HPr, the phosphocarrier protein of bacterial sugar uptake, presents a mostly helical surface where exposed aliphatic side chains lie beside hydroxyl groups and positive charges. A binder has to cover the greasy parts without leaving the polar groups cut off from both water and partners. All structures and binding effects described here are computed predictions, not laboratory measurements.

The target sequence: MVEAKVILQNPTGLHARPASIFVTQAAKFKSDIFIVKDGKEVNAKSILNILAIGAKKGDEITLKIAGEDEKEALDTLVKLLEGLNE

The starting minibinder, 64 residues long: GDEDEDEFIDRLAEIAERAAARLRRSGGDFREARRALRRDLEDFFREFDPDDDDLEERMRALAA

Modelled complex:
């Protein structure tokens, strides 16, 4: 298992379109992927769970990833989150 | 191609926006929002690419 903390810098955080971009990429990996915010851990491959966590600009989230491609998934998804511009 | 990926994201974002609105109206009732999301995704996958072997698995994960 690998993990990383990311502070969301984009204006909308993980609302509809950023969440859709994230979950679409996350679904391509075989690993289990979770987002932790404020002590709540949710399945990051589920669009509804991502929307419900309510992560906004300036919020810190933790990606927890476990599986055969966990290192590649972490690298890709951290870069995706850091590259969001909407 | 790349245009297909952009179209997929745009349509998924519209579905996600509807799901978010339903969560707000229901005070966080996941059961109703999940049911409506699953229906929206089923309709979307029938139209977008019904022959993609991976789409059904992706839909199940997205609507979990």
């Amino acid at each position: 298992m690998v993990e990383a903390k990311v502070i969301l810098q984009n204006p909308t955080g993980l609302h509809a379109r950023p969440a859709s971009i994230f979950v679409t990429q996350a679904a391509k990996f075989k690993s289990d992927i979770f987002i932790v915010k404020d002590g709540k851990e949710v399945n990051a491959k589920s669009i509804l769970n991502i929307l419900a966590i309510g992560a906004k600009k300036g919020d810190e989230i933790t990606l927890k990833i476990a599986g055969e491609d966990e290192k590649e998934a972490l690298d890709t998804l951290v870069k995706l989150l850091e590259g969001l511009n909407e | 191609g790349d245009e297909d990926e952009d179209e997929f994201i745009d349509r998924l974002a519209e579905i996600a926006e509807r799901a978010a609105a339903r969560l707000r109206r229901s005070g966080g009732d996941f059961r109703e929002a999940r049911r409506a999301l699953r229906r929206d995704l089923e309709d979307f996958f029938r139209e977008f690419d019904p022959d993609d072997d991976d789409l059904e698995e992706r839909m199940r994960a997205l609507a979990a």

The binder's first helix lies along target Ala16, Arg17, Ser20, Ile21 and Thr24, its second covers the area around target Leu48, and its third reaches target Val23 and Ile47. Each mutant is built on, and compared with, the best design so far. Residues belong to the binder unless marked as the target's.

For the p.Ala13Trp, p.Phe30Ser mutant, predicted binding deteriorates sharply. Ala13, in helix 1, rests against target Arg17 and hydrogen-bonds through its backbone to target Ser20, while Phe30, in helix 2, covers target Leu48, Asn49 and Ala52. No reliable complex emerges. An indole may not fit so close to the target, though the two effects cannot be separated.

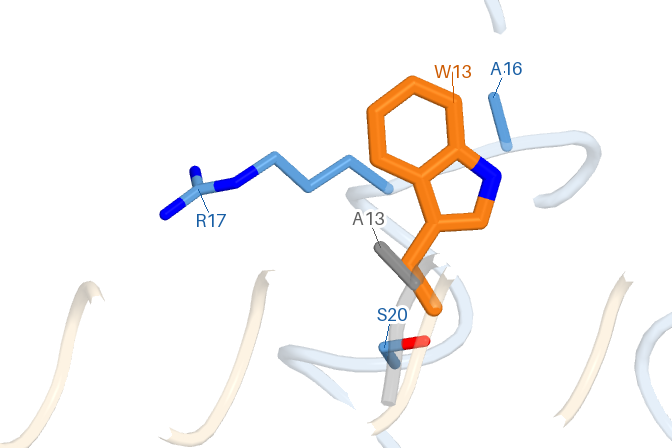
The p.Ala13Trp site, with the old side chain gray, the new one orange, and target Ala16, Arg17 and Ser20 blue. Only one of the repeated predictions is pictured each time, with dashes for its possible hydrogen bonds; only those that persist from model to model count as bonds in the text.

The helix 1 pair p.Ala16Ser and p.Leu23Phe is expected to bind more loosely than the starting design. Serine keeps target Ile47 but loses target Ala16, and phenylalanine only grazes target Leu48, where leucine sat snugly. A hydroxyl in a nonpolar spot and a rigid ring could each spoil the fit.

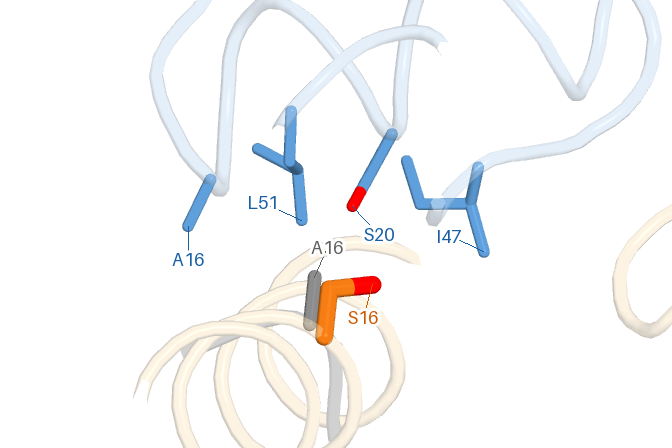
The p.Ala16Ser site with target Ala16, Ser20, Ile47 and Leu51.

With p.Leu12Glu and p.Phe30Thr in place, the binder is predicted to bind far worse. Leu12, in helix 1, originally lies against target Ser20, and the mutant cannot be placed with confidence. Burying a carboxylate there is probably costly, although threonine may contribute.

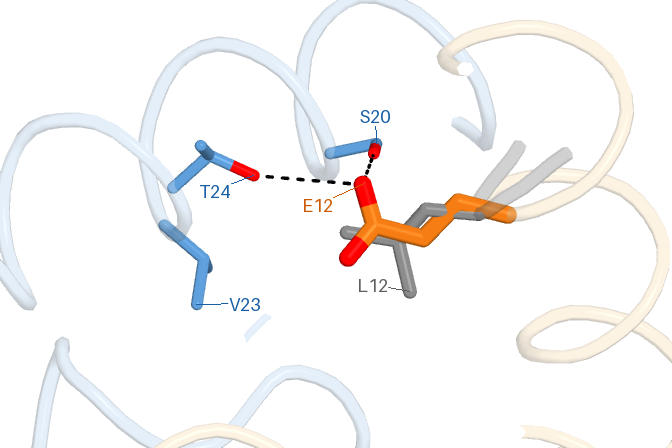
The p.Leu12Glu site with target Ser20, Val23 and Thr24.

The computed effect of p.Asp10Trp with p.Arg34Val is strongly unfavorable. Asp10, in helix 1, forms a salt bridge with target Arg17, whereas Arg34, in helix 2, only brushes target Leu48. Losing the charge pair is the natural suspect, but there is no dependable bound structure to check.

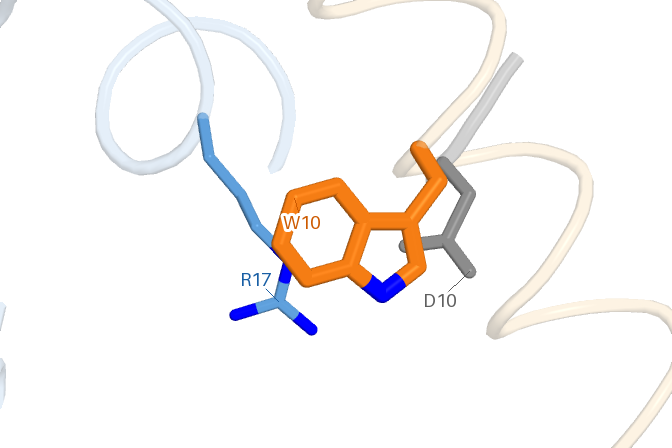
The p.Asp10Trp site beside target Arg17.

For p.Glu17Ala with p.Leu62Val, predicted binding persists about unchanged. Position 17, in helix 1, hardly meets target Ala16 either way. In helix 3, valine keeps target Val23 and trades a backbone hydrogen bond to target Ile47 for packing, while Ala20 gains target Leu51. These shifts may cancel, and the starting design is retained.

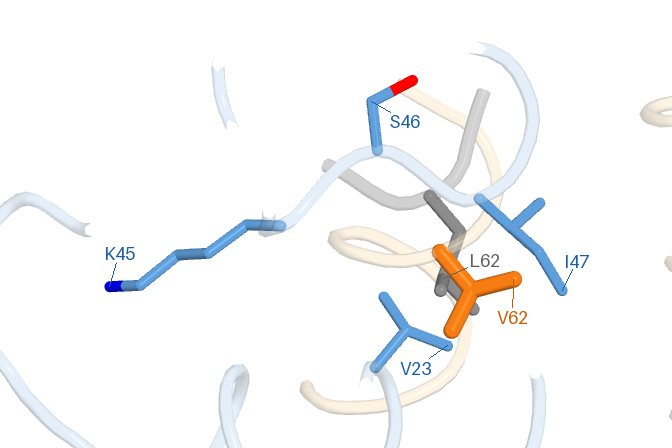
The p.Leu62Val site with target Val23, Lys45, Ser46 and Ile47.

The p.Phe30Gln, p.Met59Ile mutant is expected to bind more tightly than the starting design. Glutamine keeps target Leu48 but releases target Asn49 and Ala52, Ala20 gains target Leu51, and Ala33 slips off target Leu48. Position 59, in helix 3, has no persistent contact before or after, so any contribution is presumably indirect. Neither substitution can claim the gain alone, and both are carried forward.

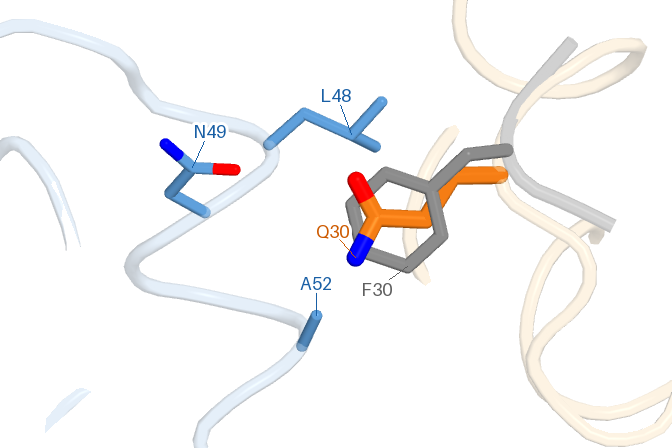
The p.Phe30Gln site with target Leu48, Asn49 and Ala52.

With p.Glu5Phe and p.Leu37Tyr, modelled binding is worse. Helix 1 loses the salt bridge from Glu5 to target Lys28, and the phenyl ring merely skims target Thr24. In helix 2, tyrosine keeps target Leu48 but not target Ile47. A new bridge from Asp6 to target Arg17 apparently fails to compensate.

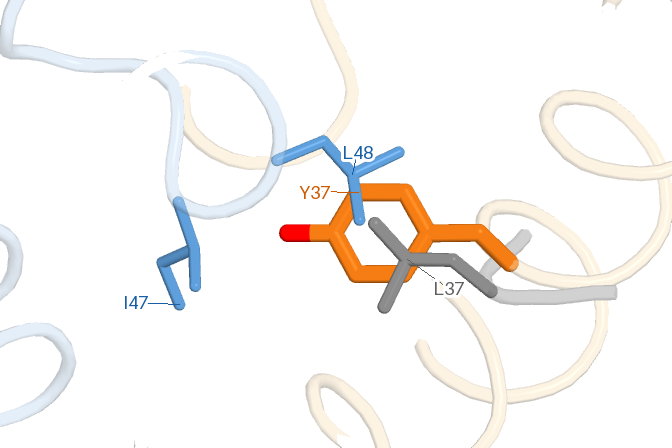
The p.Leu37Tyr site with target Ile47 and Leu48.

Combining p.Ile9Val and p.Leu62Met is predicted to be unfavorable. In helix 1, the shorter valine holds target Arg17 and Ile21 but no longer reaches target Thr24. Methionine keeps target Val23 and adds packing and a backbone hydrogen bond with target Ile47. The contacts thus point toward position 9, though ordering a flexible methionine may also carry a cost.

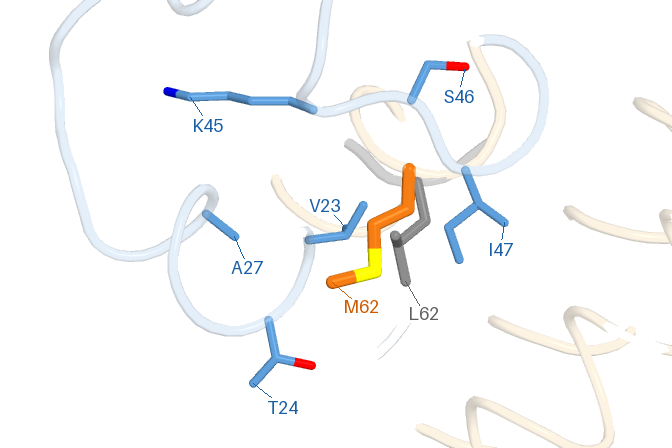
The p.Leu62Met site with target Val23, Thr24, Ala27, Lys45, Ser46 and Ile47.

For p.Ala33Leu with p.Ala64Tyr, computed binding deteriorates. Locally both look useful: Leu33, in helix 2, settles on target Leu48, and the terminal Tyr64 gains a backbone hydrogen bond to target Ser46. However, Leu12 loses target Ile47, Ala20 loses target Leu51, and Glu17 loses its hydrogen bond to target His15. The added bulk may displace helix 1.

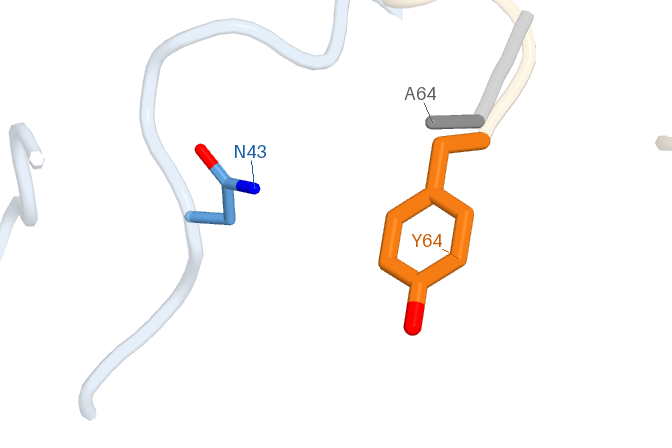
The p.Ala64Tyr site near target Asn43.

A binder carrying p.Ile9Met and p.Leu12His is expected to be far looser than the best design so far. Ile9 and Leu12 together span target Arg17, Ser20, Ile21, Thr24 and Ile47, and no convincing complex survives their replacement. A polar imidazole may suit position 12 poorly, though methionine could share the blame.

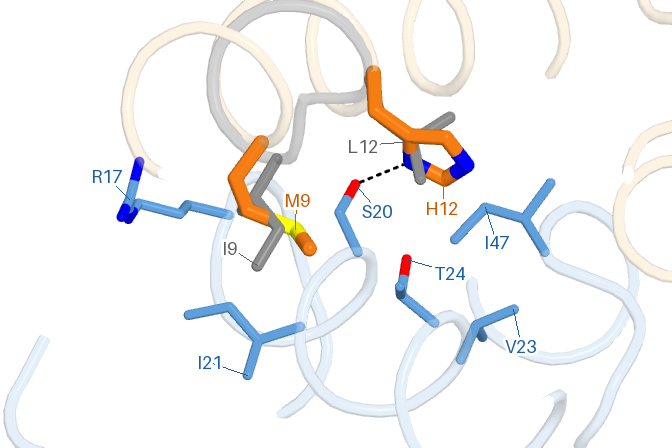
The p.Ile9Met and p.Leu12His sites with target Arg17, Ser20, Ile21, Val23, Thr24 and Ile47.

With p.Ala16Tyr and p.Ala64Ser in place, predicted binding is far worse. Position 64 stays marginal to target Ser46. Tyr16 keeps target Ile47 but exchanges target Ala16 for Ser20, which Leu12 loses. Glu5 and Phe8 also release target Lys28 and Thr24, suggesting that the large ring wedges helix 1 away.

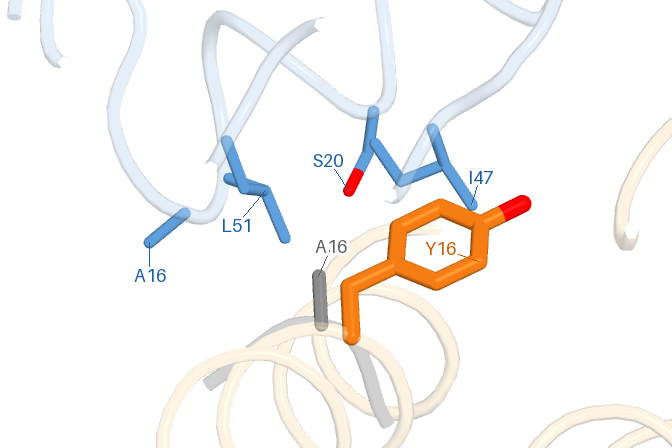
The p.Ala16Tyr site with target Ala16, Ser20, Ile47 and Leu51.

The modelled effect of p.Glu17Leu with p.Arg24Trp, both in helix 1, is unfavorable. Leucine leans on target Ala16 but cannot hydrogen-bond to target His15, and tryptophan loses arginine's faint contact with that histidine. The hydrogen bond may matter here, although alanine was tolerated at position 17 in a design that lacked it.

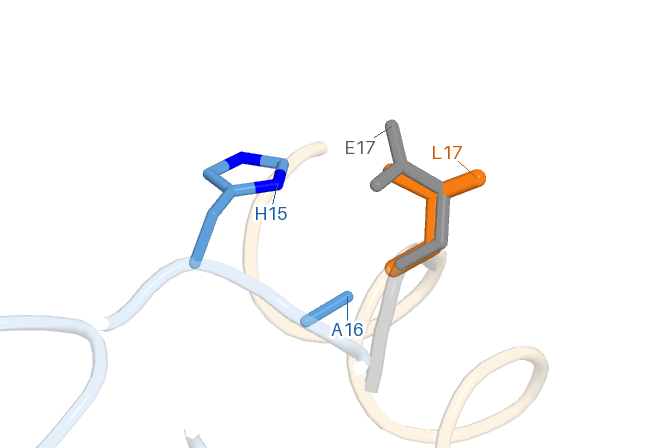
The p.Glu17Leu site with target His15 and Ala16.

For p.Phe8Tyr with p.Ala63Ile, predicted binding improves. The helix 1 ring stays on target Thr24, while Ile63, in helix 3, now lightly touches target Ser46 and Leu48. Its neighbor Leu62 gains backbone hydrogen bonds to both, although Leu37 loses target Ile47. Better seating of helix 3 is a plausible explanation, whichever substitution causes it. Both are kept.

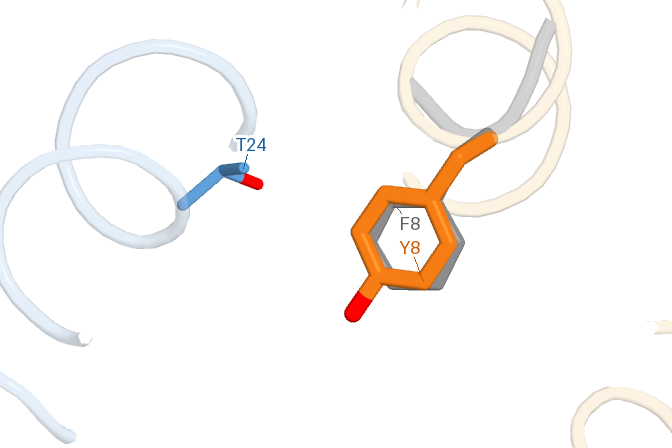
The p.Phe8Tyr site beside target Thr24.

The p.Leu12Glu, p.Ala64Gly mutant is expected to bind far more loosely than the best design so far. Glutamate hydrogen-bonds to target Ser20, replacing leucine's packing on target Ser20 and Ile47. Ala13 loses its own bond to that serine, and Glu5 and Tyr8 leave target Lys28 and Thr24. Position 64 remains peripheral, so the evidence again suggests that position 12 needs a nonpolar side chain.

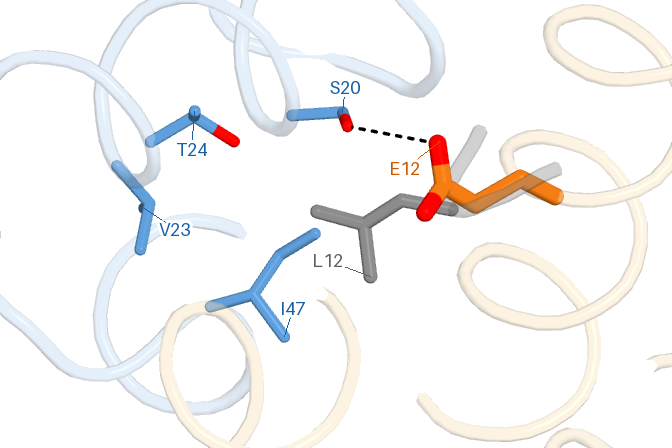
The p.Leu12Glu site with target Ser20, Val23, Thr24 and Ile47.

With p.Leu37Lys and p.Ala61Met, the binder is predicted to bind much worse. Leu37 lies against target Leu48, while Ala61, in helix 3, only skirts target Lys45 and Ser46. The mutant has no trustworthy bound arrangement. A charge beside the hydrophobic patch, or crowding at position 61, could be responsible.

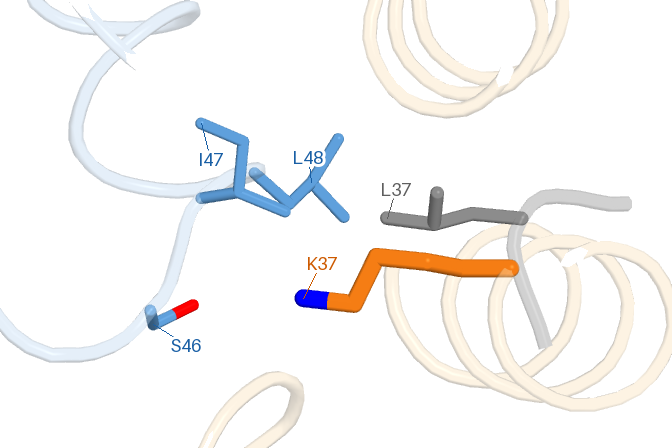
The p.Leu37Lys site with target Ser46, Ile47 and Leu48.

The computed effect of p.Asp6Glu with p.Asp49Phe is favorable. Neither position 6, in helix 1, nor position 49, in a loop, makes a lasting target contact before or after, and Leu12 loses target Ile47. The contacts do not explain this gain. Both substitutions are carried forward.

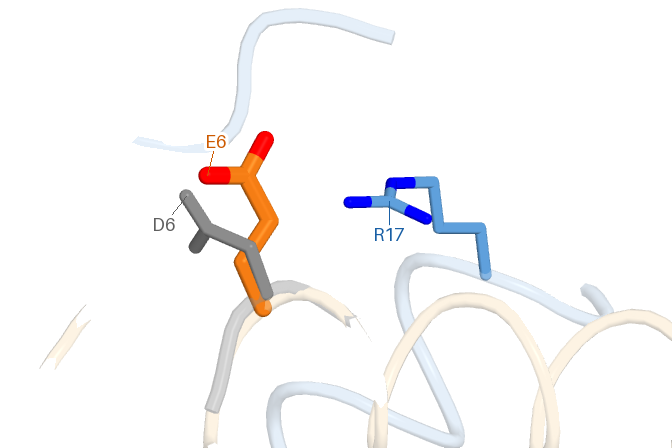
The p.Asp6Glu site with target Arg17.

For p.Leu37Tyr with p.Ala61Val, predicted binding deteriorates sharply. Tyrosine still meets target Leu48, and valine scarcely reaches target Lys45. The losses appear in helix 1, where Ala13 and Glu17 give up their hydrogen bonds to target Ser20 and His15, and binder Ala16 leaves target Ala16. Extra bulk at either position may alter how the helices sit together.

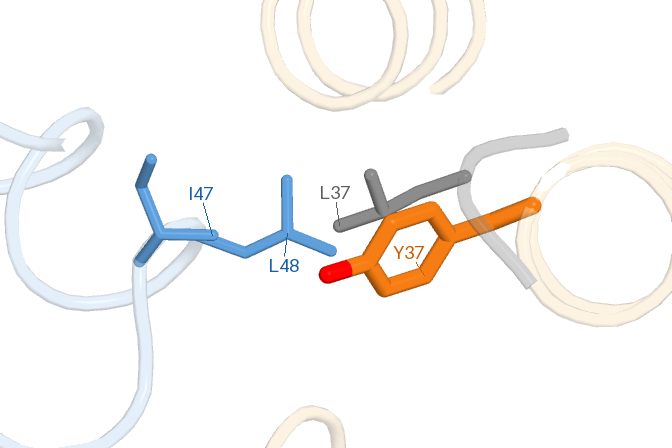
The p.Leu37Tyr site beside target Ile47 and Leu48.

The best design overall carries p.Asp6Glu, p.Phe8Tyr, p.Phe30Gln, p.Asp49Phe, p.Met59Ile and p.Ala63Ile. It is predicted to bind far better than the starting design, with a confidently modelled interface.

Its sequence: GDEDEEEYIDRLAEIAERAAARLRRSGGDQREARRALRRDLEDFFREFFPDDDDLEERIRALIA

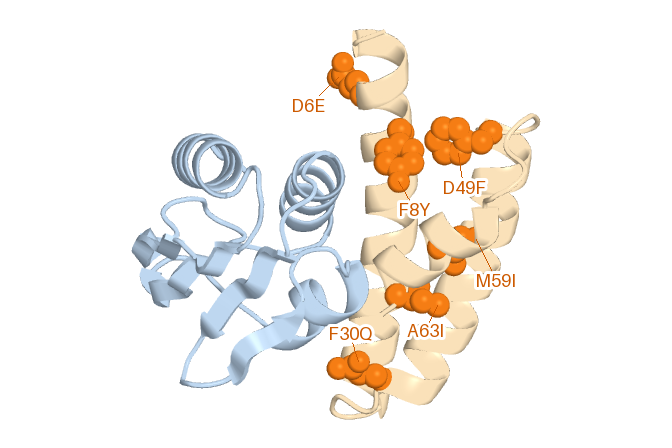
The final complex, with the target pale blue, the binder pale orange and the substituted side chains as orange spheres.

The predictions favor a closely seated first helix: small residues at 13 and 16, aliphatic Ile9 and Leu12 over target Ser20, Ile21 and Thr24, and an aromatic ring at 8. Around that face, they favor carboxylates at 5, 10 and 17, paired with target Lys28, Arg17 and His15 respectively. Target Leu48 is well covered by leucines at 23 and 37, with glutamine sufficient at 30, while Leu62 covers target Val23 and Ile47 and makes backbone hydrogen bonds with target residues 46 to 48.

They disfavor polar side chains at 12, large rings at 13 and 16, lysine or tyrosine at 37, and local contacts gained at the expense of helix 1. Because every substitution comes with a partner, these preferences remain inferences, best supported at positions 12 and 37, where different pairings agree.